Interviewer: The target is a putative quinol monooxygenase from Actinomycetes: MESPIVVVATIVPKKAAWDEVVSILNATQADVHSNESGCELYALHTDDECLVMVEKWTGRAELDQHFAAPPFNALGGLLEGKLAAEIEIKELRPVPAGSPTQGQL

The starting binder is a nanobody, numbered sequentially along its chain: QVQLQESGGGLVQAGGSLRLSCAASGSIAGFNSMTWYRQAPGKQREWVATMLGGVMKIYASSVEGRFTLSRDNAKNTVYLQMNSLKPEDTAVYYCNLQQGETQYWGQGTQVTVSS

Where do they meet?

Designer: Mainly where the binder's CDR2 covers a hydrophobic patch formed by the target's helical Phe67, Phe72 and Leu79, loop residues Leu83 and Ile87, and strand residue Ile89. CDR1 rests against the target's Asn73 and Ala74. All structures and effects here come from computational prediction, not measurement.

Interviewer: What does Ser33Glu+Gly53Tyr do, in CDR1 and CDR2?

Designer: Predicted affinity decreases sharply, and no reliable binding arrangement emerges. Ser33 lies against the target's Asn73, while Gly53 grazes its Gly76 and Glu80. Either larger side chain could crowd the helix.

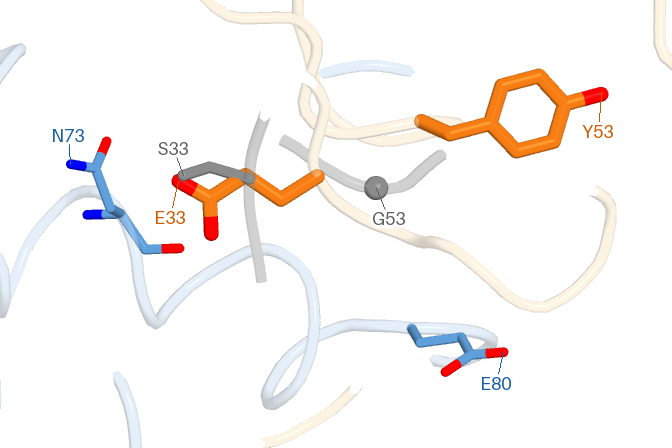
Ser33Glu+Gly53Tyr near Asn73 and Glu80, with old side chains gray, new ones orange and target residues blue. Only one of the repeated predictions is pictured each time, with dashes for its possible hydrogen bonds; the text follows the consensus of the predictions, so the two can differ.

Interviewer: And Met56Val, in CDR2?

Designer: It is expected to be a much weaker binder, with no dependable placement. Methionine reaches the target's Phe72, Ile87 and Ile89, and in this sequence the shorter valine may not cover that surface adequately.

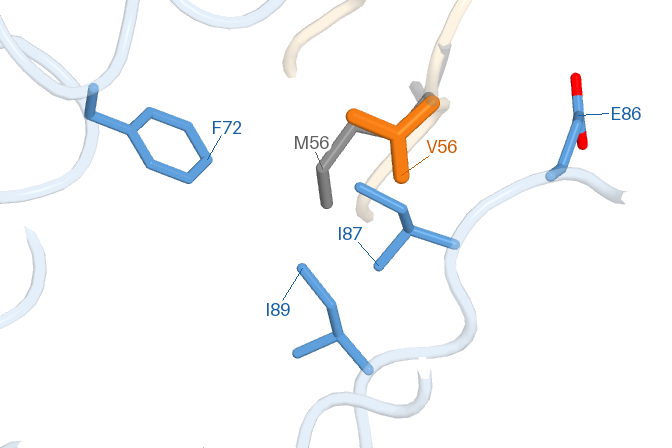
Met56Val beside the target's Phe72, Ile87 and Ile89.

Interviewer: What about Val55Leu, next door?

Designer: Predicted affinity increases, making this the running best. Like valine, leucine contacts the target's Gly76, Leu79, Leu83 and Ile87 and shares a backbone hydrogen bond with Ile87. The binder's Leu52 picks up target Leu75. Better hydrophobic filling probably outweighs losing Gly54's hydrogen bond to target Glu80 and Lys57's salt bridge to target Glu86.

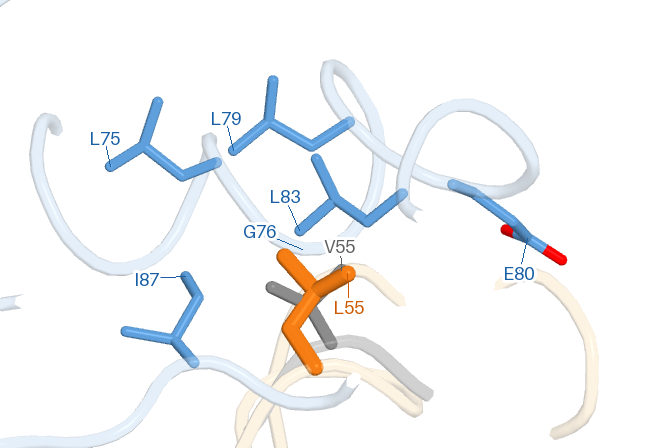
Val55Leu among the target's Gly76, Leu79, Leu83 and Ile87.

Interviewer: How does Gly54Arg+Leu55Lys compare?

Designer: It is a far poorer predicted binder, without a credible docked structure. Gly54 only brushes the target's Glu86, whereas Leu55 occupies the hydrophobic patch. Burying lysine's charge there is plausibly costly, though arginine may contribute.

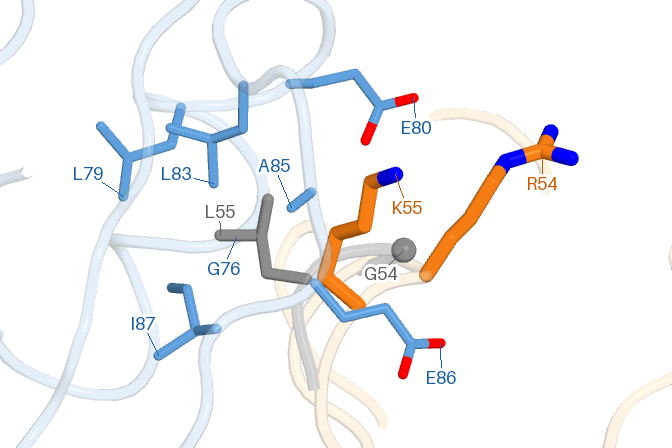
Gly54Arg+Leu55Lys near the target's Leu79, Leu83, Glu86 and Ile87.

Interviewer: What happens with Ser33Thr+Thr50His?

Designer: The pair is predicted to diminish binding greatly, leaving the placement uncertain. Ser33 meets the target's Asn73, and CDR2's Thr50 sits at the fringe of its Phe67 and Asn73. Both mutations add bulk where room may be scarce.

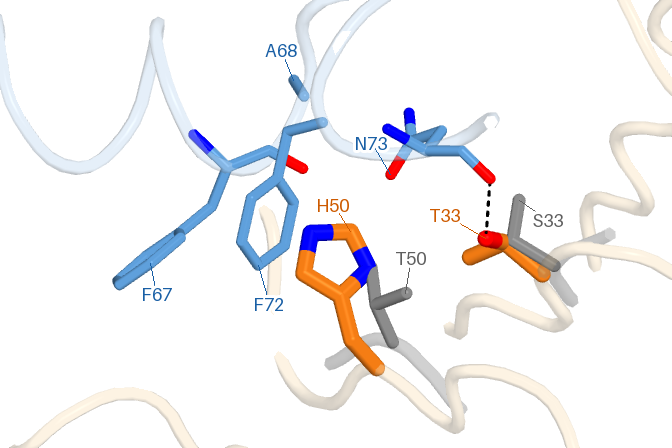
Ser33Thr+Thr50His near the target's Phe67, Phe72 and Asn73.

Interviewer: And Ala29Gly+Leu55Glu?

Designer: That is expected to reduce affinity drastically, and no convincing complex forms. CDR1's Ala29 has no lasting target contact, so the likelier cause is a carboxylate replacing leucine among the target's hydrophobic side chains.

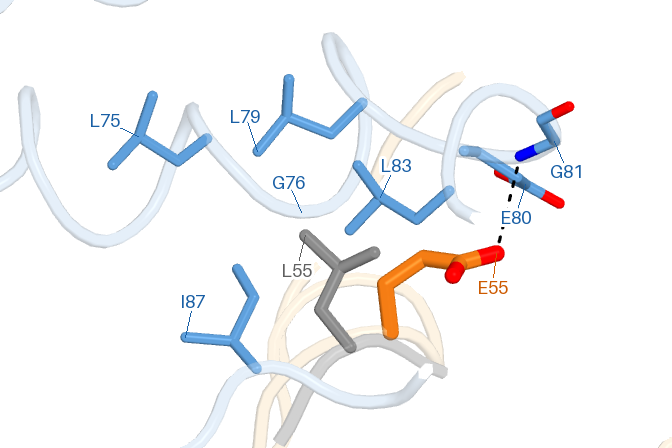
Leu55Glu by the target's Leu79, Leu83 and Ile87.

Interviewer: What of Gly54Arg+Leu55Gln?

Designer: Predicted affinity decreases steeply, with no trustworthy arrangement. Glutamine is neutral, but its amide needs hydrogen-bond partners that the target's Leu79 and Leu83 side chains cannot supply. Arg54 again prevents separating the two effects.

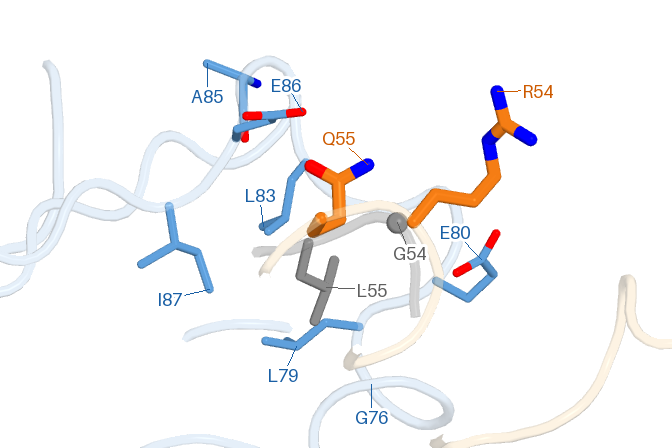
Gly54Arg+Leu55Gln near the target's Leu79, Leu83, Glu86 and Ile87.

Interviewer: And Leu55Arg alone?

Designer: This is expected to be a far weaker binder, and its position is unresolved. Here the loss belongs to position 55, suggesting that the patch leucine occupies cannot accommodate a long, charged group, despite acidic target residues nearby.

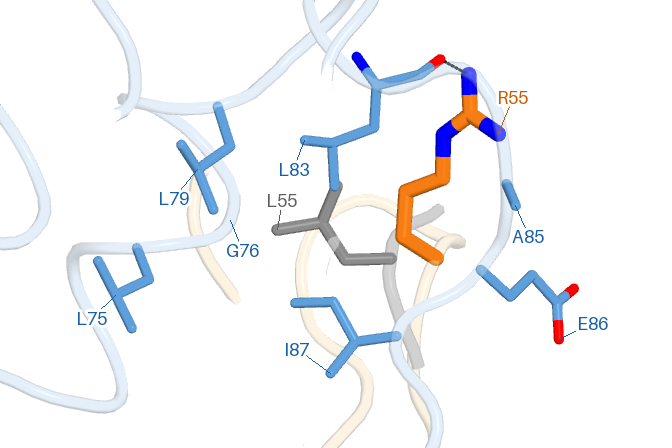
Leu55Arg beside the target's Leu79, Leu83, Glu86 and Ile87.

Interviewer: How does Gly53Tyr+Leu55Asp fare?

Designer: It is a much poorer predicted binder, and it docks differently. Asp55 keeps none of leucine's contacts. Tyr53 lies against the target's Pro70, Pro71 and Ala74, hydrogen bonding to its Asp31 and Pro70 backbone. These apparently cannot replace the hydrophobic anchor.

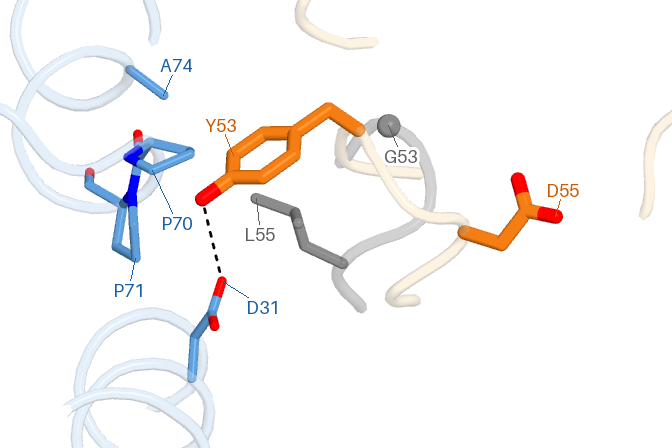
Gly53Tyr+Leu55Asp, with the old binder laid onto the new pose, near the target's Asp31, Pro70, Pro71 and Ala74.

Interviewer: What does Ser33Ala+Gly54Asp do?

Designer: It is predicted to boost binding and becomes the running best. Alanine keeps serine's contact with the target's Asn73, while Asp54 merely skirts its Glu80, Gly81 and Glu86. CDR3's Gln98 gains a hydrogen bond to target Asn73, and Leu52 loses target Leu75. Removing the serine hydroxyl may make room, but neither mutation is isolated.

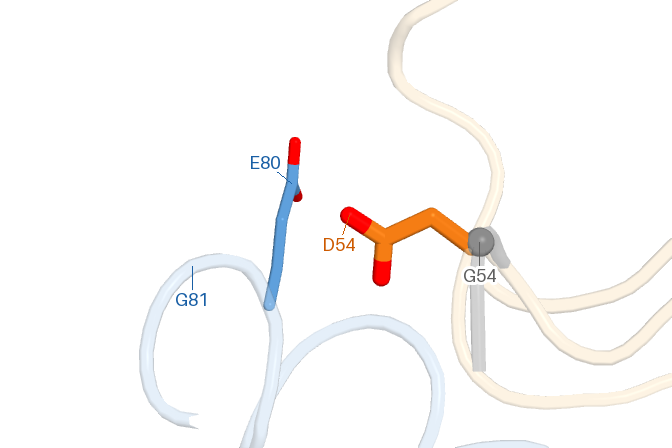
Gly54Asp near the target's Glu80 and Gly81.

Interviewer: From there, Leu55Val+Thr102Asp?

Designer: Predicted affinity decreases. Valine keeps the backbone hydrogen bond but gives up the target's Leu75 and Gly76, consistent with leucine filling the space better. Asp54 also approaches the like-charged target Glu80, while hydrogen bonding to the target's Gly81 backbone. CDR3 position 102 makes no stable contact either way.

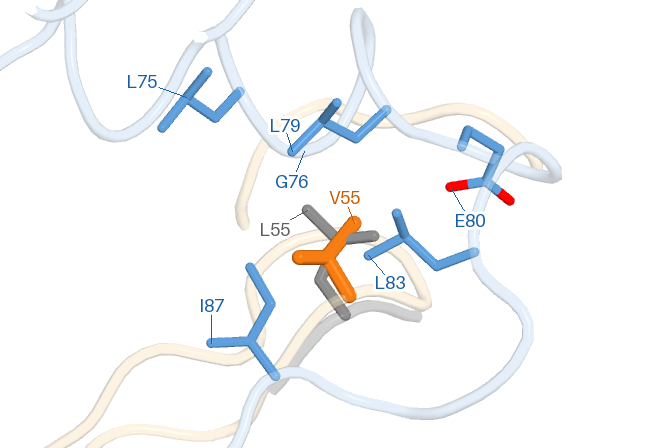
Leu55Val among the target's Leu75, Gly76, Leu79, Leu83 and Ile87.

Interviewer: What about Leu52Val+Gly53Asp, both in CDR2?

Designer: They are expected to reduce affinity severely, with no settled placement. Leu52 spans the target's Phe72, Asn73 and Gly76. Valine may fall short, or aspartate may crowd the helix where glycine just grazes target Gly76.

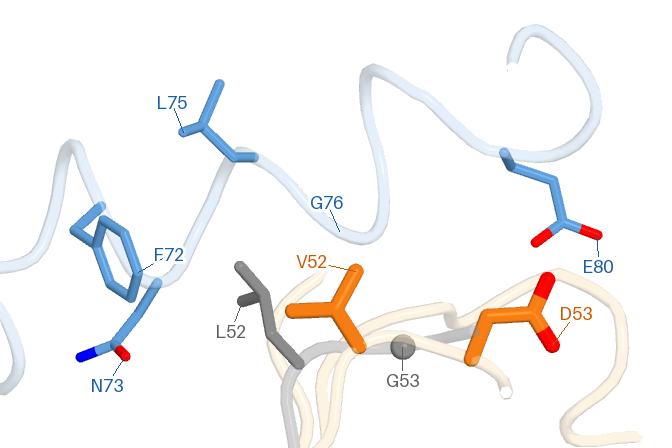
Leu52Val+Gly53Asp near the target's Phe72, Asn73 and Gly76.

Interviewer: And Ala33His+Leu55Ile?

Designer: This variant is a considerably poorer predicted binder. His33 still meets the target's Asn73, and Ile55 keeps the backbone bond to target Ile87 but stops packing against it. The binder's Phe31 and Met56 gain contacts, while Asn32, Trp47 and Gln98 lose some. Histidine's bulk or isoleucine's branching may shift the fit.

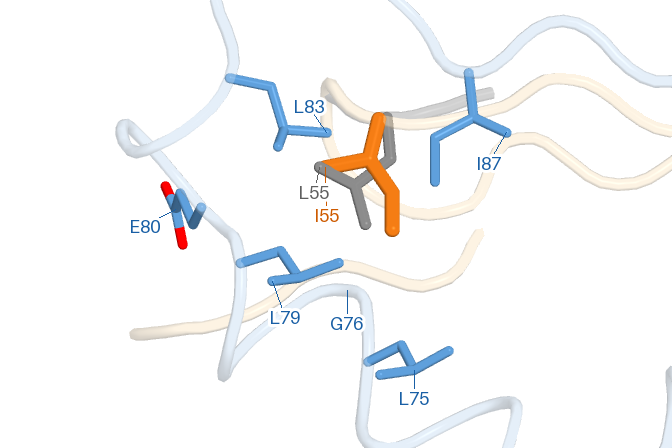
Leu55Ile beside the target's Leu75, Leu79, Leu83 and Ile87.

Interviewer: What comes of Asp54Thr?

Designer: Predicted affinity is essentially unchanged, so the running best keeps aspartate. Threonine touches and hydrogen bonds to the target's Glu80, which aspartate hardly meets. At this edge, the new bond may simply replace one to water.

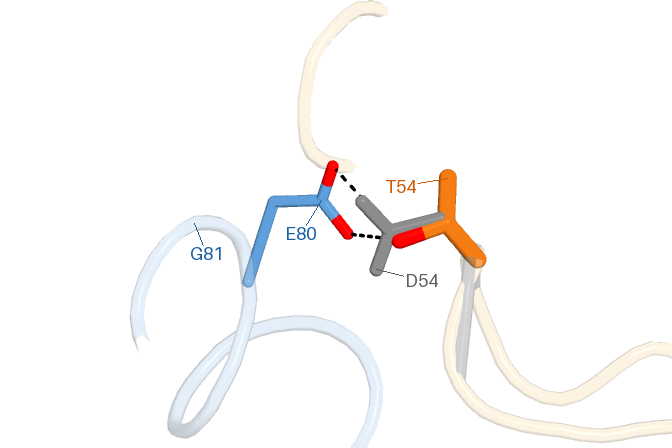
Asp54Thr near the target's Glu80 and Gly81.

Interviewer: And Asn32Leu, in CDR1?

Designer: It is predicted to diminish binding substantially. Asparagine rests on the target's Ala74 and Gly76, whereas leucine meets its Gly76 and Gly77, and the binder's Gln98 loses its hydrogen bond to target Asn73. This glycine-rich stretch exposes backbone, which probably suits an amide better.

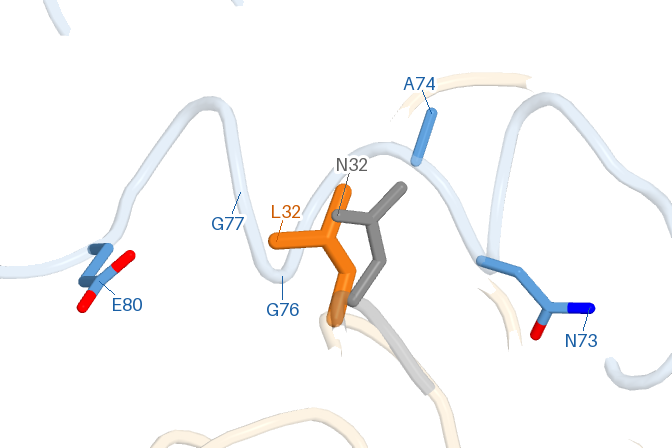
Asn32Leu along the target's Asn73, Ala74, Gly76 and Gly77.

Interviewer: How does Met56Val+Ile58Val do?

Designer: The pair is expected to enhance affinity, giving a new running best. Val56 retains the target's Ile87 and Ile89, and CDR2's Val58 its Phe67 and Phe72. The binder's Asn32 gains a hydrogen bond to the target's Asn73 backbone, and Tyr59's backbone gains one to target Arg60. Asn32, Leu55 and Gln98 each lose a contact, and framework Glu64 nears the like-charged target Glu91.

Interviewer: Why does Met56Val behave differently here?

Designer: The contacts don't settle that. Smaller side chains may let the binder reseat. Also, Met56 already lacks its contact with target Phe72 in the preceding running best, so shortening it may cost less.

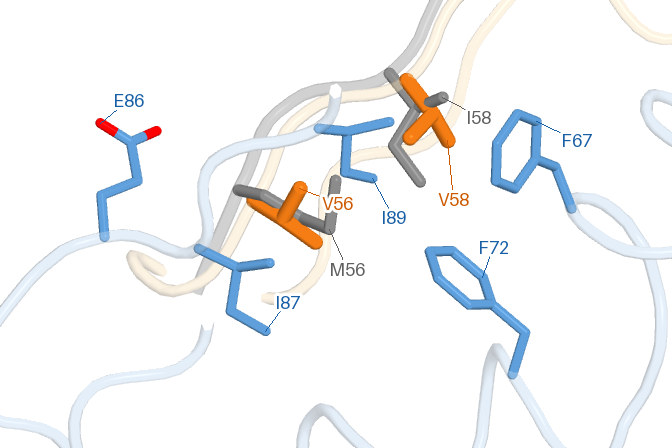
Met56Val+Ile58Val against the target's Phe67, Phe72, Ile87 and Ile89.

Interviewer: What about Leu52Lys?

Designer: Predicted affinity decreases greatly, and the variant has no reliable placement. Leucine covers the target's Phe72, Asn73 and Gly76, where lysine would probably bury an unpaired charge.

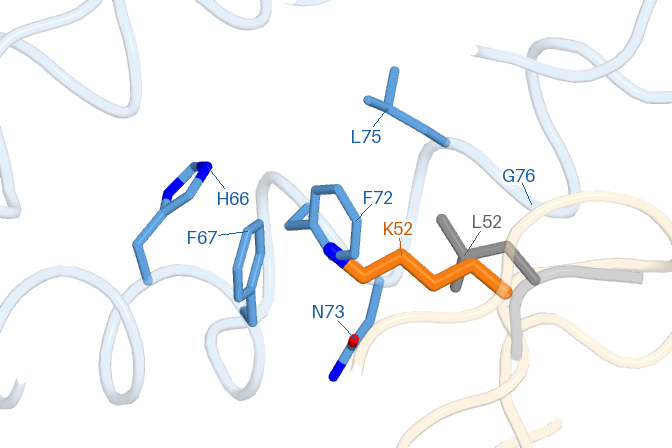
Leu52Lys, laid onto the earlier design's pose, near the target's Phe72, Asn73 and Gly76.

Interviewer: Which design is best overall?

Designer: The one carrying Ser33Ala+Gly54Asp+Val55Leu+Met56Val+Ile58Val. It is expected to be a much stronger binder than the start, with a confidently modelled interface.

Its sequence is: QVQLQESGGGLVQAGGSLRLSCAASGSIAGFNAMTWYRQAPGKQREWVATMLGDLVKVYASSVEGRFTLSRDNAKNTVYLQMNSLKPEDTAVYYCNLQQGETQYWGQGTQVTVSS

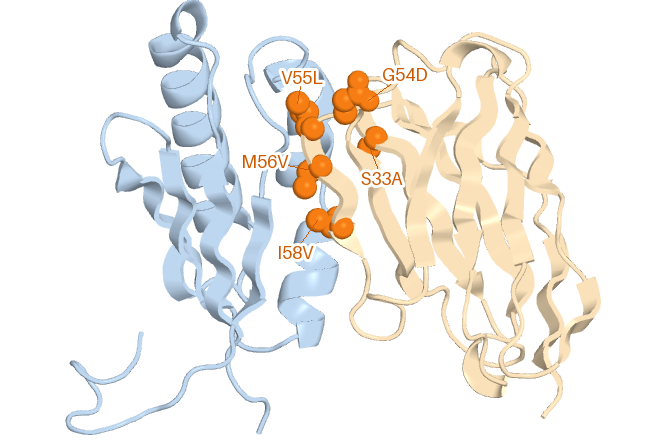
The whole final complex, with the target pale blue, the binder pale orange and side chains differing from the start as orange spheres.

Interviewer: What does this target want from a binder?

Designer: The predictions favor a hydrophobic CDR2. That means leucine at 52 over the target's Phe72, and leucine at 55 against its Leu79 and Leu83, with a backbone hydrogen bond to its Ile87. Valines at 56 and 58 suit the neighboring surface when introduced together in the improved sequence, and framework Trp47 covers target Phe67. Beside the target's Asn73, they favor polar asparagine at 32 and small alanine at 33, while position 54 accepts aspartate or threonine.

They disfavor charge at 52, charged or polar side chains at 55, and leucine at 32. Added bulk at 33, 50 or 53 also looks risky, though that evidence comes only from paired mutations.